# Designing an antibody Fv against biotin carboxyl carrier protein

The target is the biotin carboxyl carrier protein of acetyl-CoA carboxylase from Lactobacillaceae.

Target sequence: MNLDEIKAVMALMKQNDVTEFEYENDEQRYKLKRGSTQGVPTTQPVAPVEEAVAPVADEPTTINATMVGIFYEAPSPDEKAFVKVGDQVEKGQTIGVIEAMKMMHDVVADHAGKITKVLVANEENVEFDQPLFEIEID

Starting Fv, numbered sequentially along each chain: VH: QVQLVQSGAEVKKPGASVKVSCKASGYTFTSYDMNWVRQAPGQGLEWMGEIRPDNGNTYYDEKFQGRVTMTRDTSISTAYMELSRLRSDDTAVYYCARPDEESPLSLAYWGQGTTVTVSS VL: DIQMTQSPSFLSASVGDRVTITCRASQSKYTTIAWYQQKPEKAPKRLIYKVSNLASGVPSRFSGSGSGTEFTLTISSLQPEDFATYYCQQSGWSFSTFGQGTKLEIK

Predicted structure:
């Protein structure tokens, strides 16, 4: 339908107190509504009723910077990162490095668990107590 | 084939600045850090610093901090090293150098060197 | 500060000799070692990277070894073209340091 046809249908709807018009063929579907509820979508898909999964109330545990410095994700530029999201780590495992005052300091996991987020970029300047990783403790 | 072609020799007076260029070809310029190394007459090699060409981040040796500026222009695959407040002991050959894929922490390719002479 | 102590500063040897050059690093963690040869009026040439890996095109008489804070370059049978100055280099994420060099001369 072109714009002139739509205008004609709406005029007829108004003239005859029709509040809803639907037209459908193989290629096109039109629904025209008149009234004060313009812009309110009436699409409510019938979803299967599944057990509503309540959001798990969680308090993310983080592993934080122990000093101000530059964070590195790997032992050197040509090596893989110490950890990535999804990795299981052990207590005391090195998961990154901070350079401070020209000295390299290991960032270690203080608990066994799974790394759920990496919050720091390689070569990023970090501050004392800045969160570096989120961990799900075992 | 990887090539690093440096700008020509310079003669400067004390207190001036010098800017040495290093034009790279034969590789993707942003894939490898650019290092600057100098050598005074009769002396050893001295690392000055490096630049990450993808983001422009720099690391300078403490000896040159405050006097050296390393930059790059990725559109012409060229790195620059500028040394300010020149002294006579800055007389040296200045090299640009880059690593290769096998060792990002060592210097596989070297420019021809640029002689900078600082004299009164 | 990070420093490399290279020894000897000067070495006199004959063709066919086995020679060794030593570097001591003040820091070994998250770093690597490379060795370079430099002839007069020429840019340095990389010989060894990552402590012991021979660079492409370098003769097999050159070898590198070491761990911790002490590293060596060995030339198993010295050739006339090996008379040059040799440098070690220690590098990490944000720094690099050269040893002071070893000048190798023909006896």
């Amino acid at each position: 339908m072109n714009l002139d046809e739509i205008k004609a249908v709406m005029a007829l709807m108004k003239q005859n107190d029709v509040t809803e018009f639907e037209y459908e063929n193989d290629e096109q579907r039109y629904k025209l509504k008149r009234g004060s509820t313009q812009g309110v979508p009436t699409t409510q898909p019938v979803a299967p009723v599944e057990e509503a999964v309540a959001p798990v109330a969680d308090e993310p545990t983080t592993i934080n910077a122990t000093m101000v410095g530059i964070f590195y994700e790997a032992p050197s530029p040509d090596e893989k990162a110490f950890v990535k999201v999804g990795d299981q780590v052990e207590k005391g495992q090195t998961i990154g490095v901070i350079e401070a005052m020209k000295m390299m300091h290991d960032v270690v996991a203080d608990h066994a668990g799974k790394i759920t987020k990496v919050l720091v970029a390689n070569e990023e300047n970090v501050e004392f107590d800045q969160p570096l990783f989120e961990i799900e403790i075992d | 084939q990887v090539q690093l072609v440096q700008s020509g020799a310079e003669v400067k007076k004390p207190g001036a600045s010098v800017k040495v260029s290093c034009k790279a070809s034969g590789y993707t310029f942003t894939s490898y850090d650019m290092n600057w190394v100098r050598q005074a007459p009769g002396q050893g090699l001295e690392w000055m610093g490096e630049i990450r060409p993808d983001n422009g981040n720099t690391y300078y040796d403490e000896k040159f901090q405050g006097r050296v500026t390393m930059t790059r222009d990725t559109s012409i695959s060229t790195a620059y090293m500028e040394l300010s407040r020149l002294r006579s002991d800055d007389t040296a050959v200045y090299y640009c150098a880059r690593p290769d894929e096998e060792s990002p922490l060592s210097l596989a390719y070297w420019g021809q060197g640029t002689t900078v002479t600082v004299s009164s | 500060d990070i420093q490399m102590t290279q020894s000897p500063s000067f070495l006199s040897a004959s063709v066919g000799d086995r020679v060794t050059i030593t570097c001591r690093a003040s820091q070994s963690k998250y770093t690597t070692i490379a060795w370079y040869q430099q002839k007069p009026e020429k840019a340095p040439k990389r010989l060894i990277y990552k402590v012991s890996n021979l660079a492409s095109g370098v003769p097999s008489r050159f070898s590198g070894s070491g761990s911790g804070t002490e590293f060596t370059l060995t030339i198993s049978s010295l050739q006339p073209e090996d008379f040059a100055t040799y440098y070690c280099q220690q590098s990490g994420w944000s720094f690099s340091t050269f040893g002071q060099g070893t000048k190798l001369e023909i006896k």

Every structure and every change in binding below is a computed prediction, not a measurement.

## Step 1

Our model estimates that heavy-chain Y59K with light-chain Y30L greatly diminishes binding. In the starting design, heavy-chain Y59 hydrogen-bonds to target E123. Light-chain Y30, in CDR-L1, rests against target P75, F82, V97, M104 and D106 and hydrogen-bonds to D106. Tyrosine suits such a patch, offering a ring to the nonpolar residues and a hydroxyl to the acid.

The variant cannot be placed reliably on the target. Leucine may fill the patch poorly, but either substitution could be responsible.

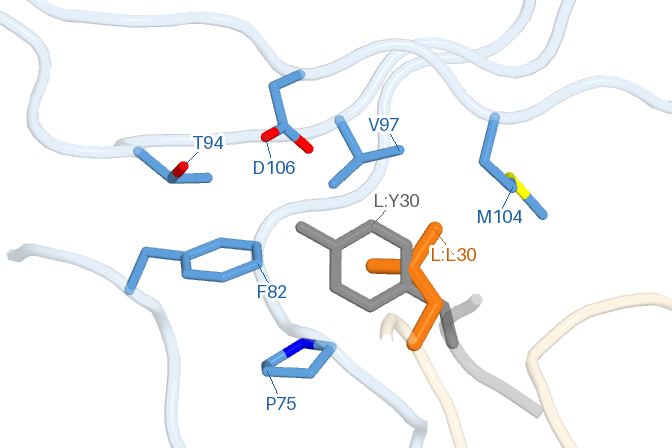
Light-chain Y30L near target P75, F82, V97, M104 and D106, with the old side chain gray, the new one orange and target residues blue. Only one of the repeated predictions is pictured each time, with dashes for its possible hydrogen bonds; the text follows the consensus of the predictions, so the two can differ.

## Step 2

The predicted effect of light-chain W93L and S94R on binding, judged against the running best, is a large reduction. In CDR-L3, W93 lies against target Y72, A74 through P77, M104, N122 and E123, and hydrogen-bonds to the backbone of A74 and P75. Light-chain S94 hydrogen-bonds to target E99.

No dependable complex emerges for the variant. Leucine lacks the indole's breadth and its hydrogen-bond donor, while arginine may be too large for the serine's place.

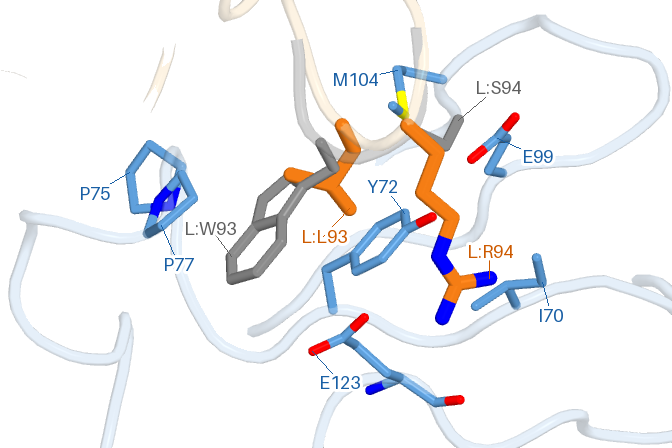
Light-chain W93L and S94R, overlaid on the earlier pose, near target Y72, P75, P77, E99 and E123.

## Step 3

Against the target, light-chain K29G with Y30N makes for a much worse predicted binder. Light-chain K29 originally forms a salt bridge with target D106, the acid that Y30 also engages. The variant's placement is uncertain, but glycine cannot supply that charge, and asparagine probably covers little of the nonpolar patch.

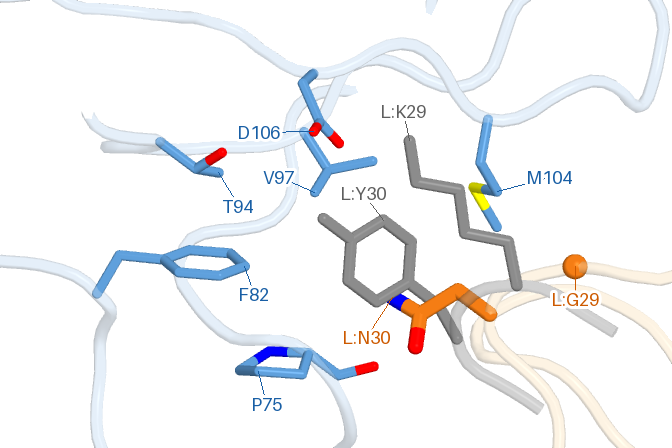
Light-chain K29G and Y30N, overlaid on the earlier pose, near target P75, F82, V97, M104 and D106.

## Step 4

The computed effect of heavy-chain E102R with light-chain W93M on binding is strongly negative. Heavy-chain E102 only grazes target D78, whereas light-chain W93 spans much of the site. Losing the ring is the likelier cause, though the substitutions are not separated and the variant has no trustworthy pose. The starting design remains the running best.

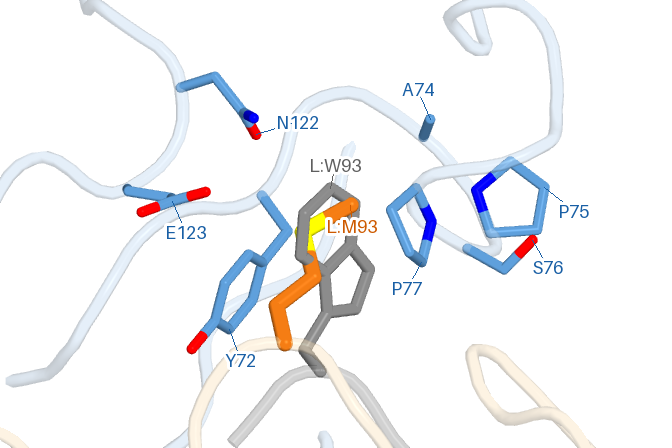
Light-chain W93M near target Y72, A74 through P77, N122 and E123.

## Step 5

With heavy-chain L105I and light-chain T31Y, this binder is predicted to hold the target more tightly. In CDR-H3, leucine contacts target P77, while isoleucine, branched nearer the backbone, meets both P77 and D78. Nearby, heavy-chain S103 gains a hydrogen bond to target D78, and light-chain K50 trades its salt bridge with D78 for a packing contact.

Light-chain position 31 makes no lasting target contact before or after. A better fit around the target loop is therefore plausible, although neither substitution is tested alone. Both carry forward.

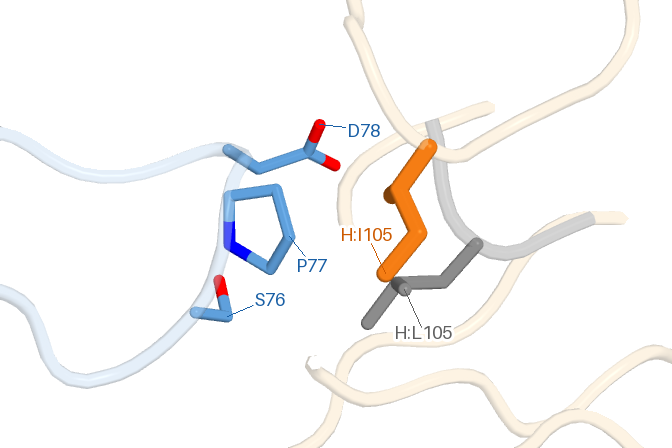
Heavy-chain L105I near target S76, P77 and D78.

## Step 6

Our model estimates that heavy-chain R52K boosts binding. Both arginine and lysine at this CDR-H2 position form a salt bridge with target E123, so the contacts do not explain the gain. Lysine's smaller charged group may fit more easily. As the only substitution, R52K earns the credit and joins the running best.

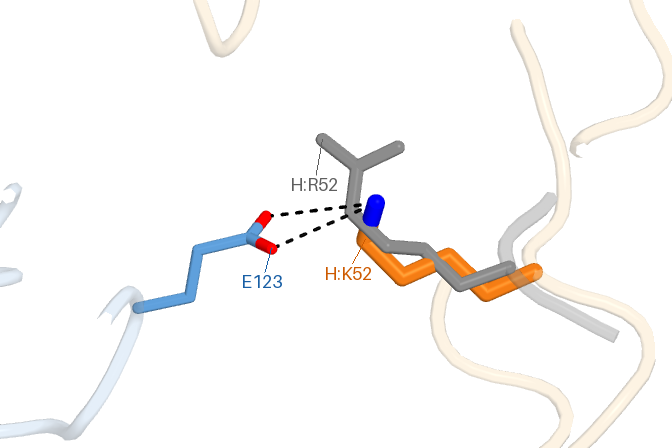
Heavy-chain R52K beside target E123.

## Step 7

The predicted effect of heavy-chain S31D on binding, judged against the running best, is about neutral. Neither serine nor aspartate at this CDR-H1 position stays in contact with the target, so the added charge has no evident partner. The running best is unchanged.

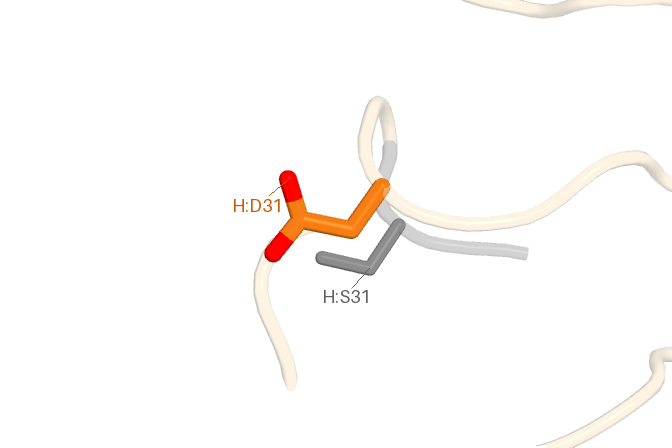
Heavy-chain S31D, with no target residue near enough to draw.

## Step 8

Against the target, heavy-chain I105L with light-chain S94T is expected to make a much worse binder. The leucine keeps contact with target P77 and D78 and adds a backbone hydrogen bond to D78. The threonine loses serine's hydrogen bond to target E99 and merely brushes Y72 and E99.

Threonine's extra methyl may be awkward here, but the return to leucine also undoes part of step 5, so the blame cannot be assigned.

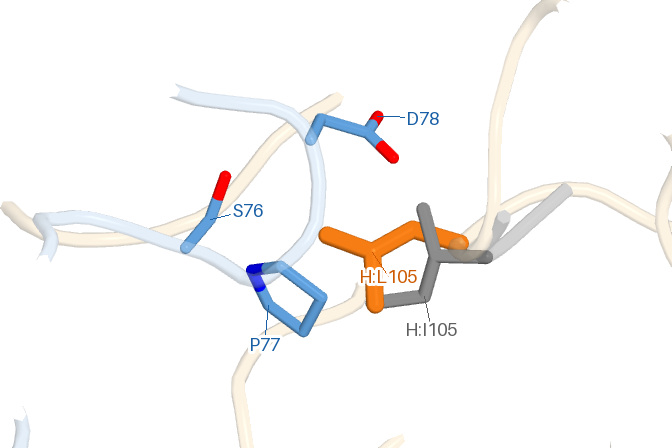
Heavy-chain I105L near target S76, P77 and D78, with the old binder overlaid on the new pose.

## Step 9

The modelled effect of heavy-chain P104Y and I105Q on binding is roughly neutral. Proline and isoleucine both sit against target P77 and D78. Tyrosine exchanges that packing for a backbone hydrogen bond to D78, while glutamine contacts target S76 through D78 and hydrogen-bonds to S76. Gains and losses may cancel, or this part of CDR-H3 may simply tolerate variety. Neither substitution is kept.

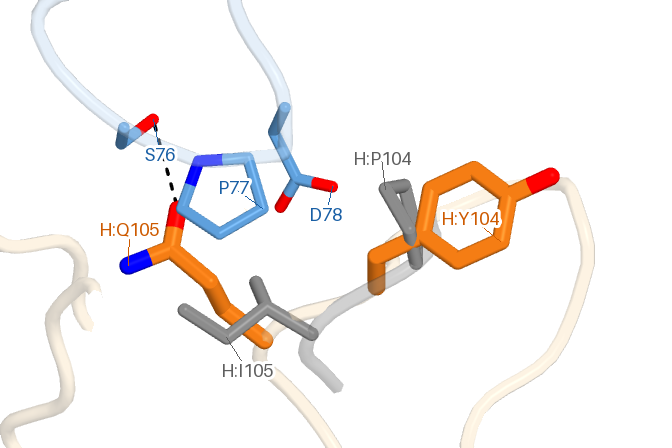
Heavy-chain P104Y and I105Q near target S76, P77 and D78.

## Step 10

With heavy-chain S31D and P104K, this binder is predicted to bind more tightly. Lysine retains proline's contact with target P77 and replaces its packing against D78 with a backbone hydrogen bond. Heavy-chain D31 still has no steady partner, and heavy-chain E62 loses its salt bridge with target K102.

Because S31D alone is neutral in step 7, P104K probably drives the gain. Tyrosine also bonds through the backbone in step 9 without a net benefit, so positive charge near target D78 may matter. Both substitutions carry forward.

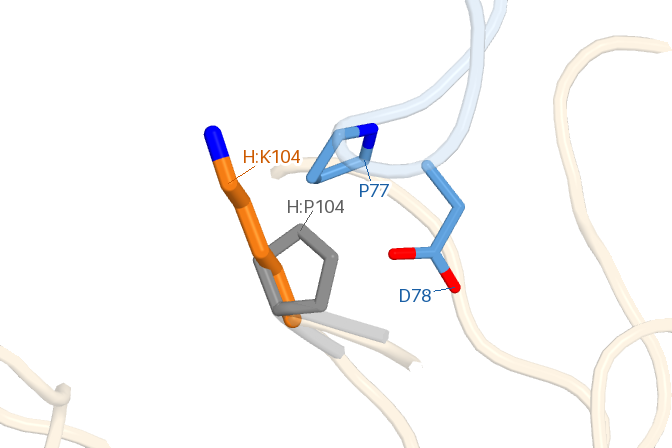
Heavy-chain P104K near target P77 and D78.

## Step 11

Our model estimates that heavy-chain K104W with light-chain Y30K sharply diminishes binding. The pair removes both the lysine beside target P77 and D78 and the ring covering the patch around F82 and V97. No reliable pose shows what replaces those contacts. A charged side chain probably suits that largely nonpolar patch poorly, even with target D106 nearby, and the bulky tryptophan may add to the loss.

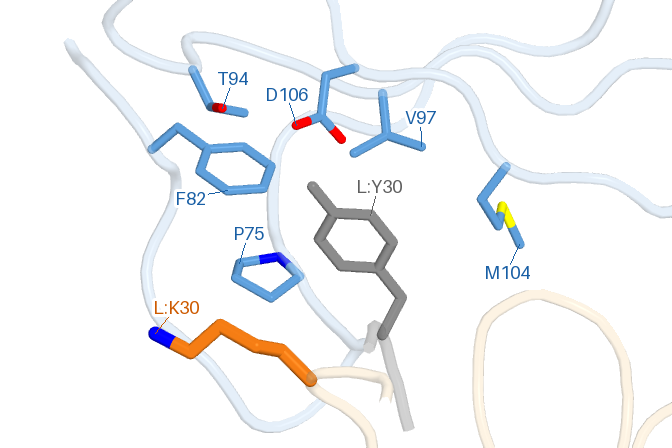
Light-chain Y30K, overlaid on the earlier pose, near target P75, F82, V97, M104 and D106.

## Step 12

The computed effect of heavy-chain S103G with light-chain S94T on binding, judged against the running best, is a reduction. The serines hydrogen-bond to target D78 and E99, respectively, and both bonds disappear. Glycine only skims D78, and threonine has marginal contact with target Y72, E99 and M104. Either loss could account for the result.

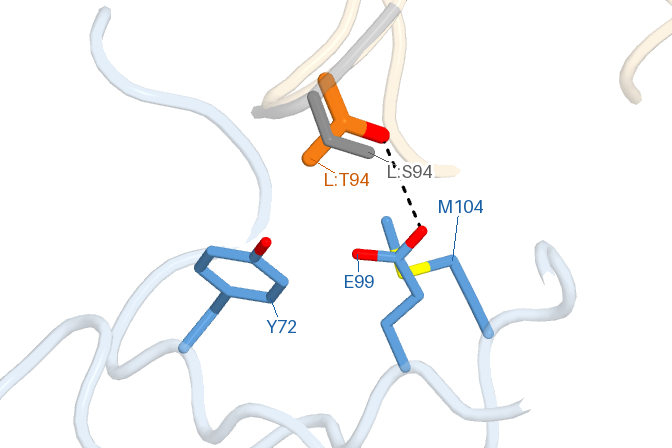
Light-chain S94T near target Y72, E99 and M104.

## Step 13

Against the target, light-chain Y30F with S94G makes for a worse predicted binder. Phenylalanine preserves the tyrosine's packing but cannot hydrogen-bond to target D106. Glycine gives up the bond to target E99, and light-chain W93 no longer packs against target A74.

The loss is milder than in variants with leucine, asparagine or lysine at light-chain position 30. This suggests that the ring matters, although the accompanying substitutions differ.

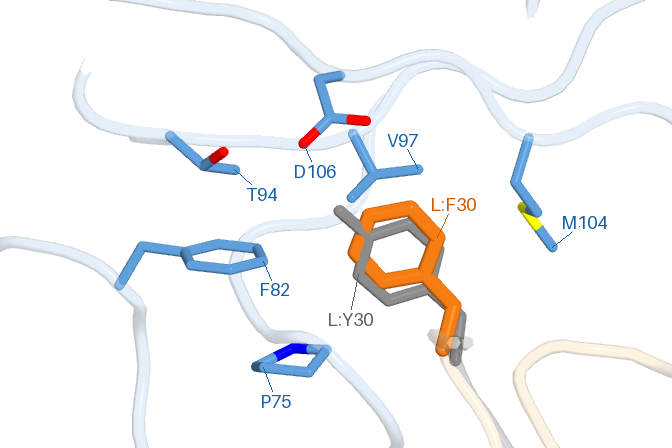
Light-chain Y30F near target P75, F82, V97, M104 and D106.

## Step 14

The predicted effect of light-chain G92A and S94T on binding is strongly negative. Alanine, like glycine, only grazes target P77, and this time threonine keeps the hydrogen bond to target E99. The contacts therefore leave the loss unexplained. Added methyl groups on either side of light-chain W93 might strain CDR-L3.

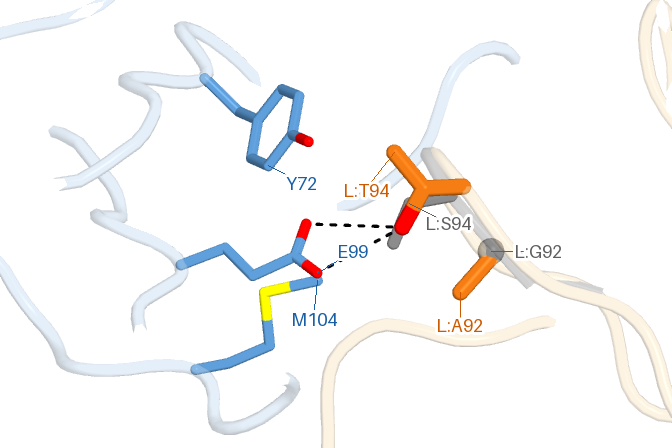
Light-chain G92A and S94T, shown with target Y72, E99 and M104.

## Step 15

With heavy-chain K104Y and light-chain W93Y, this binder is expected to bind more loosely. Heavy-chain Y104 keeps the backbone hydrogen bond to target D78 but loses the charge and the P77 contact. Light-chain Y93 covers the same target residues as tryptophan does in the running best, but its hydrogen bond goes to N122 instead of the A74 backbone.

Tyrosine seems a closer substitute for tryptophan than leucine or methionine, though its own cost cannot be separated from that of K104Y.

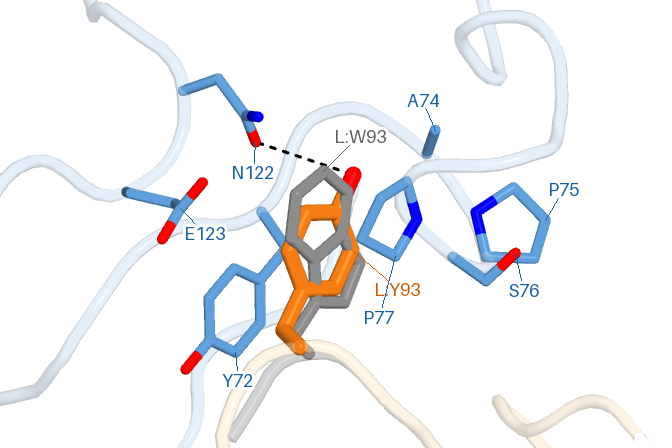
Light-chain W93Y near target Y72, A74 through P77, N122 and E123.

## Step 16

Our model estimates that heavy-chain K104P with I105L diminishes binding. Both restored starting residues lie against target P77 and D78, but the backbone hydrogen bond to D78 is gone. Proline has neither a backbone NH nor a positive charge, which may explain the loss and agrees with step 10. Leucine may contribute too, and neither substitution is kept.

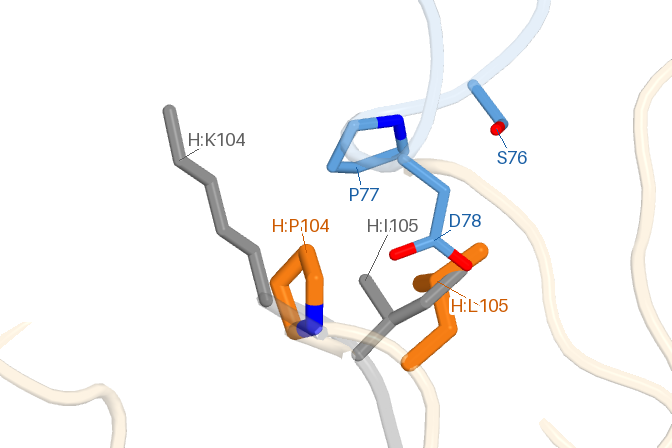
Heavy-chain K104P and I105L near target S76, P77 and D78.

## What this target wants

The overall best is the design from step 10, predicted to bind far better than the start, with a confidently modelled interface. It carries heavy-chain S31D, R52K, P104K and L105I, plus light-chain T31Y.

Final Fv: VH: QVQLVQSGAEVKKPGASVKVSCKASGYTFTDYDMNWVRQAPGQGLEWMGEIKPDNGNTYYDEKFQGRVTMTRDTSISTAYMELSRLRSDDTAVYYCARPDEESKISLAYWGQGTTVTVSS VL: DIQMTQSPSFLSASVGDRVTITCRASQSKYYTIAWYQQKPEKAPKRLIYKVSNLASGVPSRFSGSGSGTEFTLTISSLQPEDFATYYCQQSGWSFSTFGQGTKLEIK

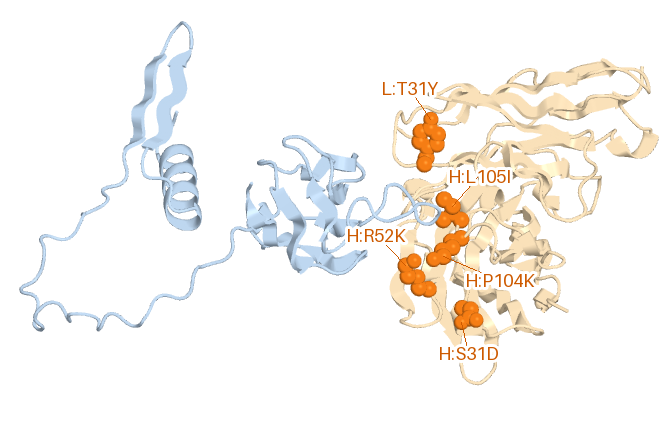
The final complex, with the target pale blue, the binder pale orange and side chains that differ from the start as orange spheres.

The predictions favor keeping the light chain's aromatic residues: Y30 on the nonpolar patch beside target D106, and W93 along target Y72 and the loop from A74 to P77. They also favor small residues flanking W93, namely G92 and S94, whose hydroxyl reaches target E99. All of this rests on paired substitutions.

The target's acids are best met in these models by positive charges and hydrogen-bond donors. Light-chain K29 serves D106, heavy-chain K52 and Y59 serve E123, and heavy-chain S103 and K104 serve D78, with heavy-chain I105 against neighboring P77. The clearest single preference is lysine over arginine at heavy-chain position 52.

The predictions argue against nonaromatic residues at light-chain positions 30 and 93, and against replacing light-chain S94, even with a residue as similar as threonine.